Designing an antibody Fv against an ArsR-type helix-turn-helix protein

An arginine on one of the target's strands is the landmark of this site, with two acidic side chains and a tryptophan of the starting antibody gathered around it. The target is an HTH arsR-type domain-containing protein from Gemmatimonadota. All structures and effects here are a model's predictions, and none has been verified by measurement.

Target sequence: MPNTHLVRAIEPAALARAADIIKLLGHAERLKIVEVLENNAATVTEIQDALDLPQAIVSQHLAKMRGCDIVAARRDGNHVYYRIVEPKVHHILNCIRHCDT

Starting design: VH: DVQLQESGPSLVKPSQTLSLTCSVTGDSVARHSWSWIRKFPGNRLEYMGFVSLRRGTKYNPSLKSRISITRDTSKNQYYLDLNSVTTEDTATYYCANDWLDYWGQGTLVTVSA VL: DIVLTQSPATLSVTPGNSVSLSCRASQSVNKRLHWYQQKSHESPRLLIKYASTLESGIPSRFSGSGSGTDFTLSINSVETEDFGMYFCQQSYDYIHTFGGGTKLEIK

Co-folded model of the target and the binder:
């Protein structure tokens, strides 16, 4: 039966997922990486070049985001491309852009 | 080097459940997200849904509660079940990876009395 | 649902000429718009990803442009193997949608 006392309550699974996303994106470097990935897939090297970060750091962030199903990887020849697969990331970035601080 | 192959019946009677299997080689069903798409007569494509690592299983609202997508990692396969079919579910069904750059060859399923 | 509207529905062209196909989204999809070719009795083939990035193995006569809601697929000097259906597809939402398609046929 619906819980009419808690009108518009967020489903428990959706709440848990959102909490995981927010926790993982609470890191400035990971936010910069998803910003790079917003408009195209990219390799580790391309992300390194865009953000001026060491390869090991970018790879560690991507591994965490992949484990949370925020990004996905695809091999194309000798390169591995990453892309955003979680639509909530788009909304988070848009919210951040409209913040006047 | 990823290959997908649909299998299942080509003819299903109205009100029955359409059940299809996608066999995957060259990649792991356990480690990625996987999709079902169908093409109706008249060339309209409909994304049916996907099974994912942690984004859950998501279904096109047009299919409501009739659809189920599941996977079996031991067989490296994933499945489509579509309940209570009608002649409007006649289509070519494709499995595909989450990037939609690898597709199966497609299997025509006709729903007919 | 994000609705993708393709135009024209049919485009007749003489091989060697160039064409442009349009896809319009009912809301912004940023650059998460992709183009597919489907020939009779074949599976869709990815041509262009992220509005303008050519998929590996696709001839350079194909190109894409656009962002937000208005997107274009261009084919420079159409070849006989290019005839078939073309679909746009958005990946902005959890549930992807496809355009209604443009049929490219010989004039």
């Amino acid at each position: 039966m619906p819980n009419t006392h808690l009108v518009r309550a967020i489903e428990p699974a959706a709440l848990a997922r959102a909490a995981d996303i927010i926790k993982l994106l609470g890191h400035a470097e990971r936010l910069k990486i998803v910003e790079v990935l917003e408009n195209n897939a990219a390799t580790v090297t391309e992300i390194q070049d865009a953000l001026d970060l060491p390869q090991a750091i970018v790879s560690q962030h991507l591994a965490k985001m992949r484990g949370c199903d925020i990004v996905a990887a695809r091999r194309d020849g000798n390169h591995v491309y990453y892309r955003i697969v979680e639509p909530k990331v788009h909304h988070i970035l848009n919210c951040i852009r409209h913040c006047d601080t | 080097d990823v290959q997908l192959q649909e299998s299942g019946p080509s003819l299903v009677k109205p009100s029955q459940t359409l059940s299809l299997t996608c066999s995957v080689t060259g990649d792991s069903v356990a480690r990625h997200s996987w999709s079902w798409i169908r093409k109706f007569p008249g060339n309209r494509l409909e994304y049916m849904g996907f099974v994912s690592l942690r984004r859950g299983t998501k279904y096109n609202p047009s299919l409501k509660s009739r659809i189920s997508i599941t996977r079996d990692t031991s067989k490296n396969q994933y499945y489509l079940d579509l309940n209570s079919v009608t002649t409007e579910d006649t289509a070519t069904y494709y499995c595909a990876n989450d990037w939609l750059d690898y597709w199966g060859q497609g299997t025509l399923v006709t729903v007919s009395a | 649902d994000i609705v993708l509207t393709q135009s024209p529905a049919t485009l007749s062209v003489t091989p060697g000429n160039s064409v442009s196909l349009s896809c319009r989204a009912s809301q912004s999809v940023n650059k998460r718009l992709h183009w597919y070719q489907q020939k009779s009795h074949e599976s869709p083939r990815l041509l262009i990803k992220y509005a303008s990035t050519l998929e590996s193995g696709i001839p350079s006569r194909f190109s894409g442009s656009g962002s937000g809601t208005d997107f274009t697929l261009s084919i420079n000097s159409v070849e006989t193997e290019d005839f078939g259906m073309y679909f746009c597809q958005q990946s902005y939402d959890y549930i992807h949608t496809f355009g209604g398609g443009t049929k490219l046929e010989i004039k």

Numbering is sequential along each chain. The landmark is target R74, which neighbours a second strand arginine, R83. Beyond them lie the target's acidic loop residues D69 and E86 and its helical R66 and H90. Each step modifies the incumbent, the best design so far, and is compared with it.

Step 1. The changes are light E55D and light Y94F. E55 forms a salt bridge with target R74, while Y94 hydrogen-bonds to target E86 and K88 and rests against E86 and P87. The variant scores far below the incumbent. The shorter D55 loses the bridge and F94 keeps only P87, so either loss of polar contact could be responsible.

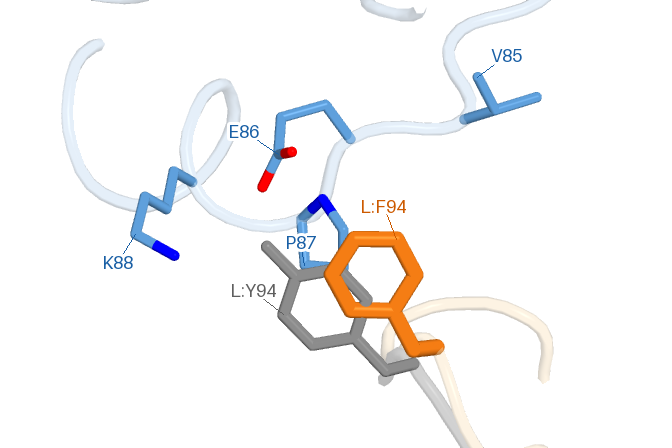
Light Y94F by target E86, P87 and K88, with the old side chain gray, the new one orange and target residues blue. Each close-up shows one of several predicted models, with close polar atoms joined by dashes; the discussion ignores those that don't recur across predictions.

Step 2. Light D93S alters a residue that grazes target P87, and light Y94V replaces the tyrosine bonded to target E86 and K88. A large predicted loss follows, with no reliable binding geometry. Valine lacks tyrosine's reach and hydroxyl, but the serine may matter too.

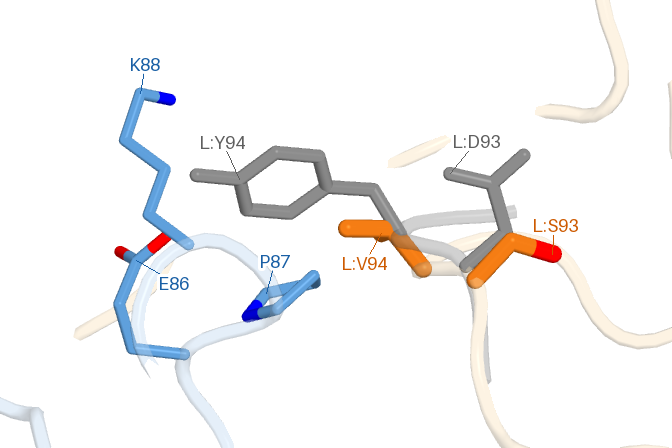
Light Y94V and D93S by target E86, P87 and K88.

Step 3. Heavy R54Y, light R32L and light Y94R come together. R54 pairs with target D20 and touches C68 and D69; R32 bonds to target H90 and the backbone of L37, E38 and I84; Y94 holds target E86 and K88. The variant is predicted to bind far more weakly. Its placement is uncertain, and no single change can be blamed.

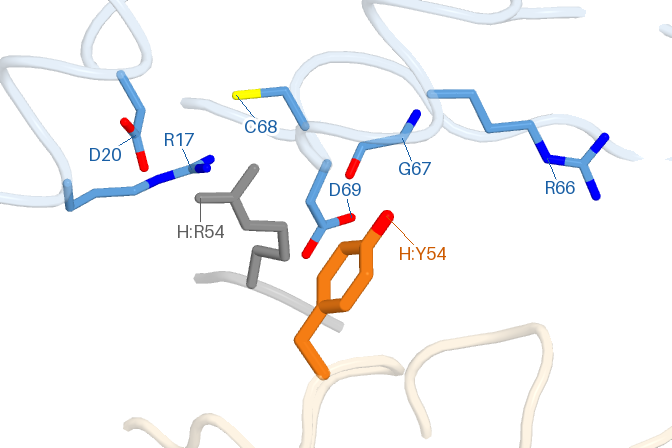
Heavy R54Y by target D20, C68 and D69, with the variant laid onto the earlier pose.

Step 4. Next come heavy W99F, light R32Y and light Y92F. W99 lies against target A41, R74 and R83, R32 bonds to target backbone and H90, and Y92 leans on H90. The predicted effect is negative. F99 gives up A41, Y32 keeps only the bonds to L37 and I84, and F92 still meets H90. The thinner contacts may explain the loss.

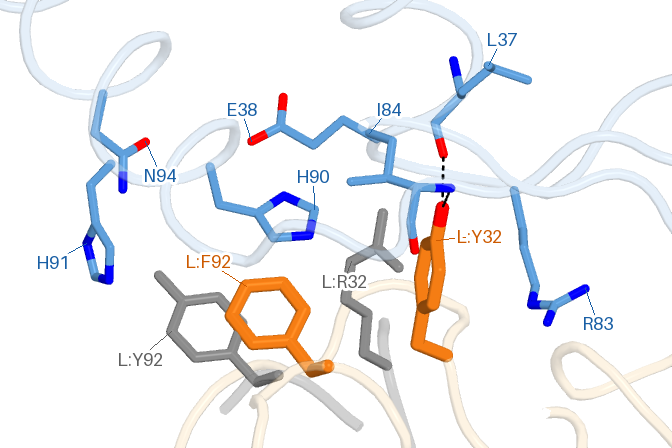
Light R32Y and Y92F by target L37, I84 and H90.

Step 5. Light D93G removes a side chain that only brushes target P87. The design scores far below the incumbent and has no dependable pose. So small a contact does not explain this; glycine may loosen the loop.

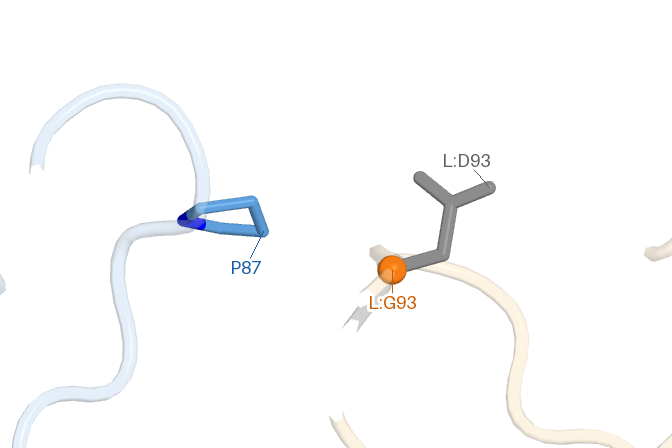
Light D93G by target P87.

Step 6. Heavy W99F shrinks the ring against target A41, R74 and R83, and light Y50R replaces a ring resting on target N40. The predicted loss is large, and the model cannot place the antibody with confidence. Extra positive charge near an arginine-rich surface is a possible cause.

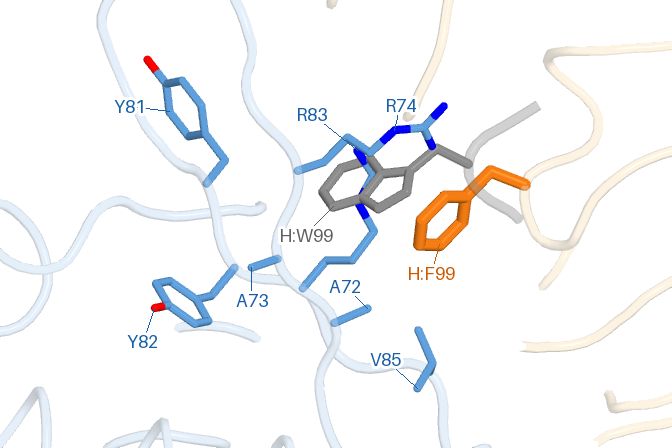
Heavy W99F by target R74, Y81 and R83.

Step 7. Light S91E replaces a serine with no stable target contact. The variant is predicted to bind more tightly and becomes the incumbent. E91 forms a salt bridge with target R83. Because this change stands alone, the gain is its own, probably from bringing a carboxylate within reach of the arginine.

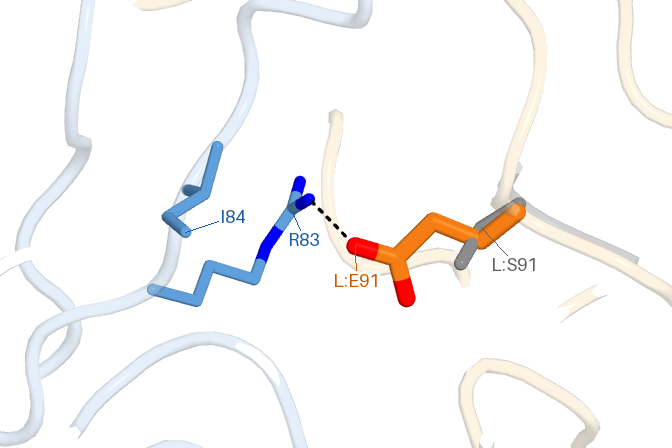
Light S91E by target R83 and I84.

Step 8. The changes are heavy H32R, where the histidine skims target A73, and heavy N97E, where the asparagine has no lasting contact. This is a predicted gain, and both are carried forward. E97 forms a salt bridge with target R74, while heavy R32 bonds to the backbone of R75 and lies against R74 despite their like charges. The new bridge is a plausible cause, though the two changes are not separated.

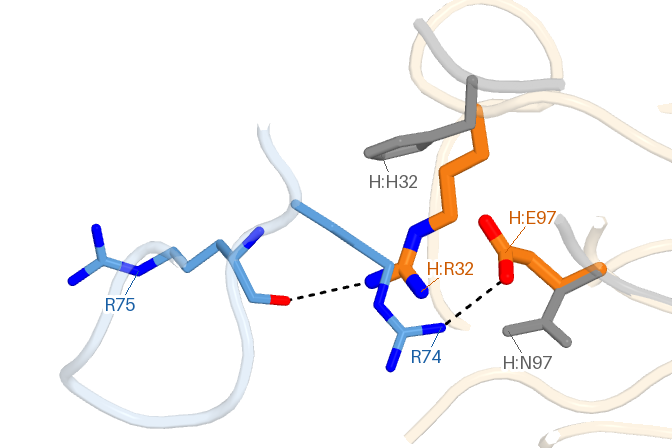
Heavy H32R and N97E by target R74 and R75, with the old binder laid onto the new pose.

Step 9. Heavy W99D replaces the ring now spanning target A41, R74, Y81 and R83, and light K31N alters a residue at the fringe of target E38 and N39. The predicted effect is strongly negative. D99 pairs with R74 and N31 bonds to the N39 backbone, but A41 and Y81 are released and heavy R32 loses its contacts. Another salt bridge may be poor compensation for an aromatic surface.

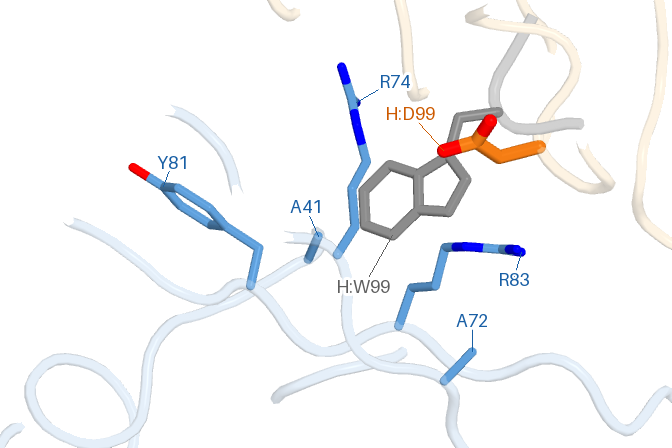
Heavy W99D by target A41, R74, Y81 and R83.

Step 10. Heavy W99F, light K31S and light Y94R are combined. W99 covers the target's strand arginines, K31 grazes target E38 and N39, and Y94 bonds to target E86 and rests on P87. The variant scores far below the incumbent. With no trustworthy pose, contacts cannot tell us why.

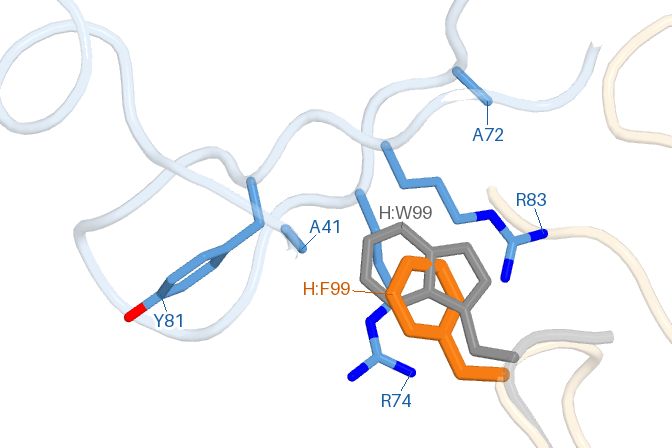
Heavy W99F by target A41, R74, Y81 and R83.

Step 11. Three arginines change: heavy R32T, heavy R54Q and light R32S. The first meets target R74 and R75, the second now bonds to the target R66 backbone and pairs with D69, and the third holds target backbone and H90. Predicted binding is weaker. T32 has no steady contact, and Q54 and S32 only brush D69 and H90, so the likely cost is contacts removed without replacement.

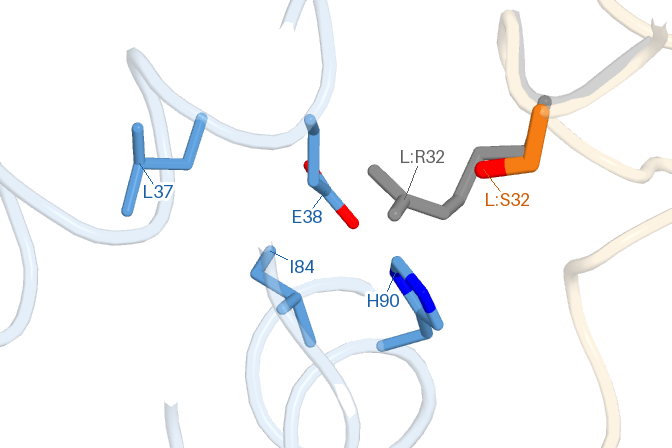
Light R32S by target L37, E38, I84 and H90.

Step 12. Heavy Y102D alters a residue at the edge of target R74 and D76, and light Y94W replaces the tyrosine on target E86 and P87. A predicted loss results. D102 finds no partner, and W94 keeps P87 but drops the E86 bond, which may be the more costly change.

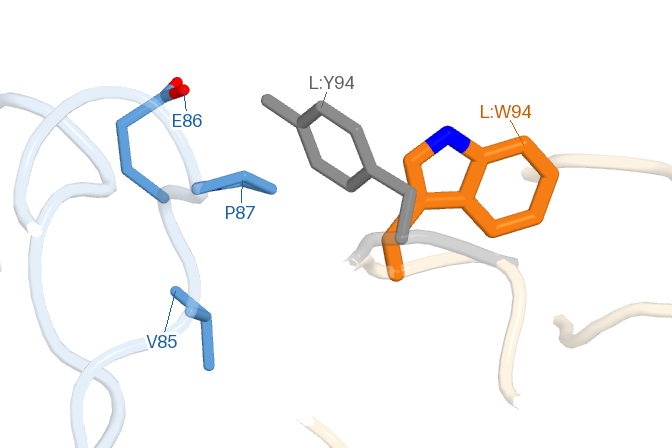
Light Y94W by target V85, E86 and P87.

Step 13. Light Y92F removes the hydroxyl from a residue that now rests on target H90 and H91 and bonds to target N94. The predicted effect is neutral, and the incumbent stays. F92 still meets both histidines, suggesting that the hydrogen bond contributes little.

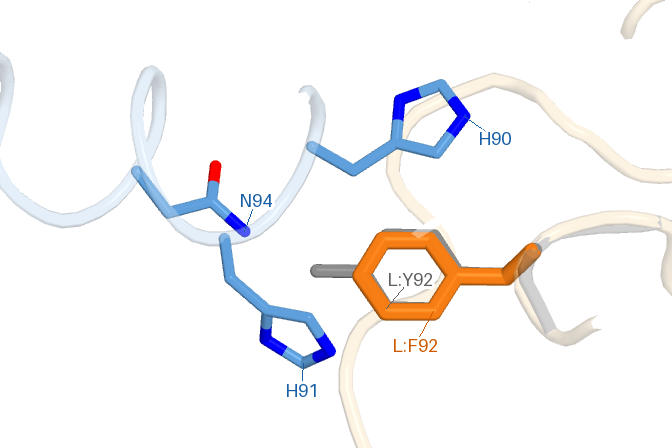
Light Y92F by target H90, H91 and N94.

Step 14. The changes are heavy R32D, heavy W99F and light R32Y. The old residues contact, respectively, target R74 and R75, the target patch from A41 to R83, and target backbone and H90. The variant is predicted to bind far more weakly. The pose shifts, D32 engages nothing, F99 touches R83 and V85, and Y32 loses H90. Weakening several supports together may be the cause.

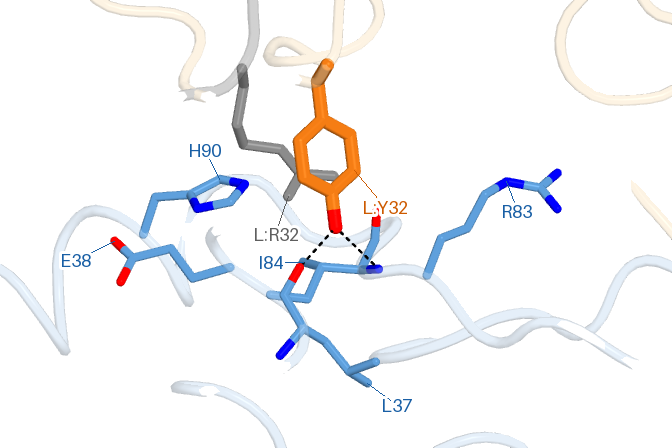
Light R32Y by target L37, E38, I84 and H90.

Step 15. Heavy W99F alone alters the ring on target A41, R74, Y81 and R83. It scores about level with the incumbent and is not kept. F99 retains only R83, but the pose shifts and heavy L53 gains contact with target D69, perhaps compensating. W99F by itself therefore seems insufficient to explain the earlier losses.

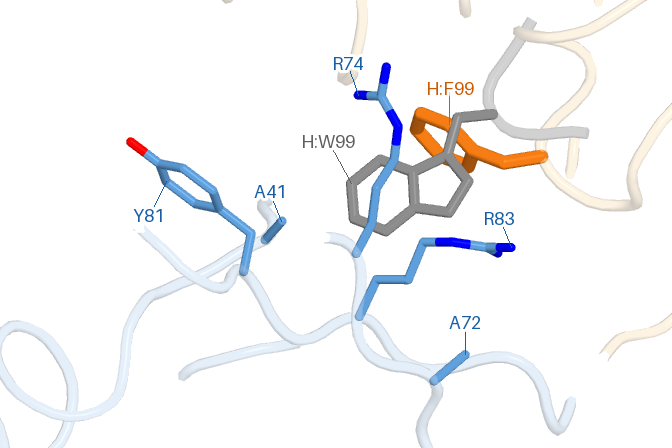
Heavy W99F by target A41, R74, Y81 and R83.

Step 16. Heavy R54E, light R32L and light Y94R are made together. R54 holds target D69 and the R66 backbone, R32 holds target backbone and H90, and Y94 meets target E86 and P87. The variant scores above the incumbent and replaces it. E54 pairs with R66, and L32 lies against target N39 and H90. R94 bridges D69 and E86, bonds to the target V85 backbone and keeps P87. Better charge matching is a likely reason, though no change is isolated. Both light changes appeared in step 3, so their value seems to depend on context.

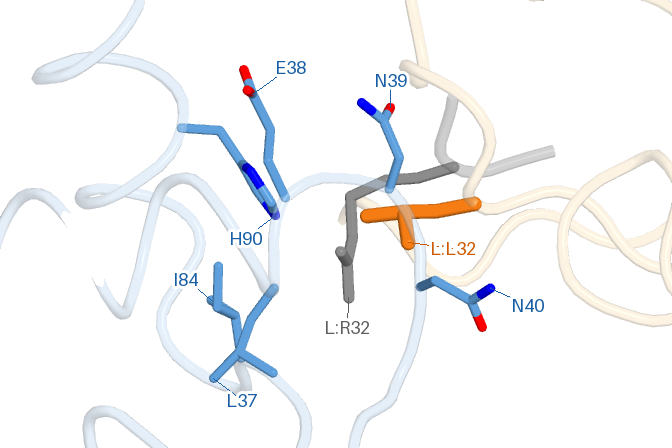
Light R32L by target N39, I84 and H90.

Step 17. Light D93G again removes the side chain that grazes target P87. Predicted binding is essentially unchanged, and the incumbent stays. G93 still brushes P87. The contacts at this position do not explain the contrast with step 5; the interface added since may make the loop more forgiving.

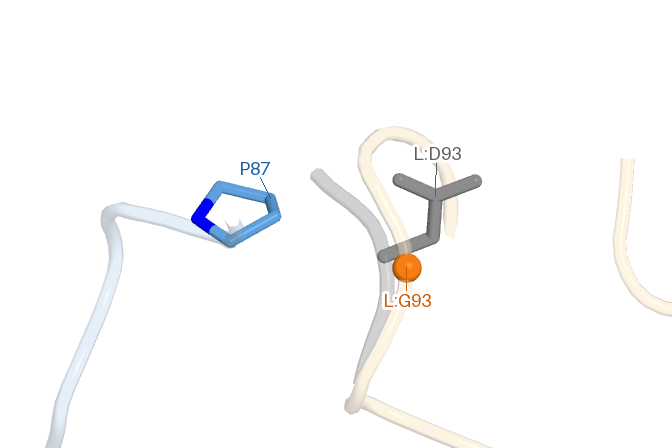
Light D93G by target P87.

The overall best is the design from step 16, which scores far above the start and has a confidently predicted interface. It carries heavy H32R, R54E and N97E, and light R32L, S91E and Y94R.

Final design: VH: DVQLQESGPSLVKPSQTLSLTCSVTGDSVARRSWSWIRKFPGNRLEYMGFVSLERGTKYNPSLKSRISITRDTSKNQYYLDLNSVTTEDTATYYCAEDWLDYWGQGTLVTVSA VL: DIVLTQSPATLSVTPGNSVSLSCRASQSVNKLLHWYQQKSHESPRLLIKYASTLESGIPSRFSGSGSGTDFTLSINSVETEDFGMYFCQQEYDRIHTFGGGTKLEIK

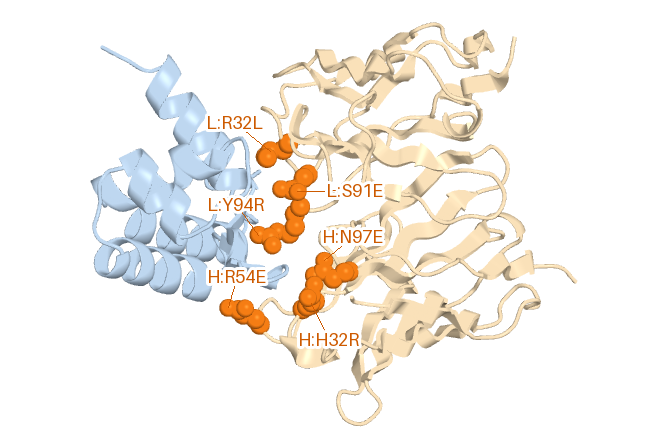
The whole final complex, with the target pale blue, the binder pale orange and side chains that differ from the start as orange spheres.

The predictions favor acidic side chains facing the target's arginines: heavy E97 and D101 at R74, heavy D98 and light E91 at R83, and heavy E54 at R66. Of these, only E91 is tested alone. The target's acidic loops suit arginines, with heavy R55 at D69 and light R94 at both D69 and E86. Between the charges, the model favors an aromatic residue at heavy 99, where tryptophan covers target A41, R74, Y81 and R83 and phenylalanine is tolerated. Target H90 accepts either tyrosine or phenylalanine at light 92, with light L32 alongside.

The predictions discourage trading the ring at heavy 99 for a small acid, leaving light 94 unable to bond to target E86, and stripping out contacting arginines without supplying new contacts. These warnings come from combined changes and remain tentative, and a change tolerated in one design may be costly in another.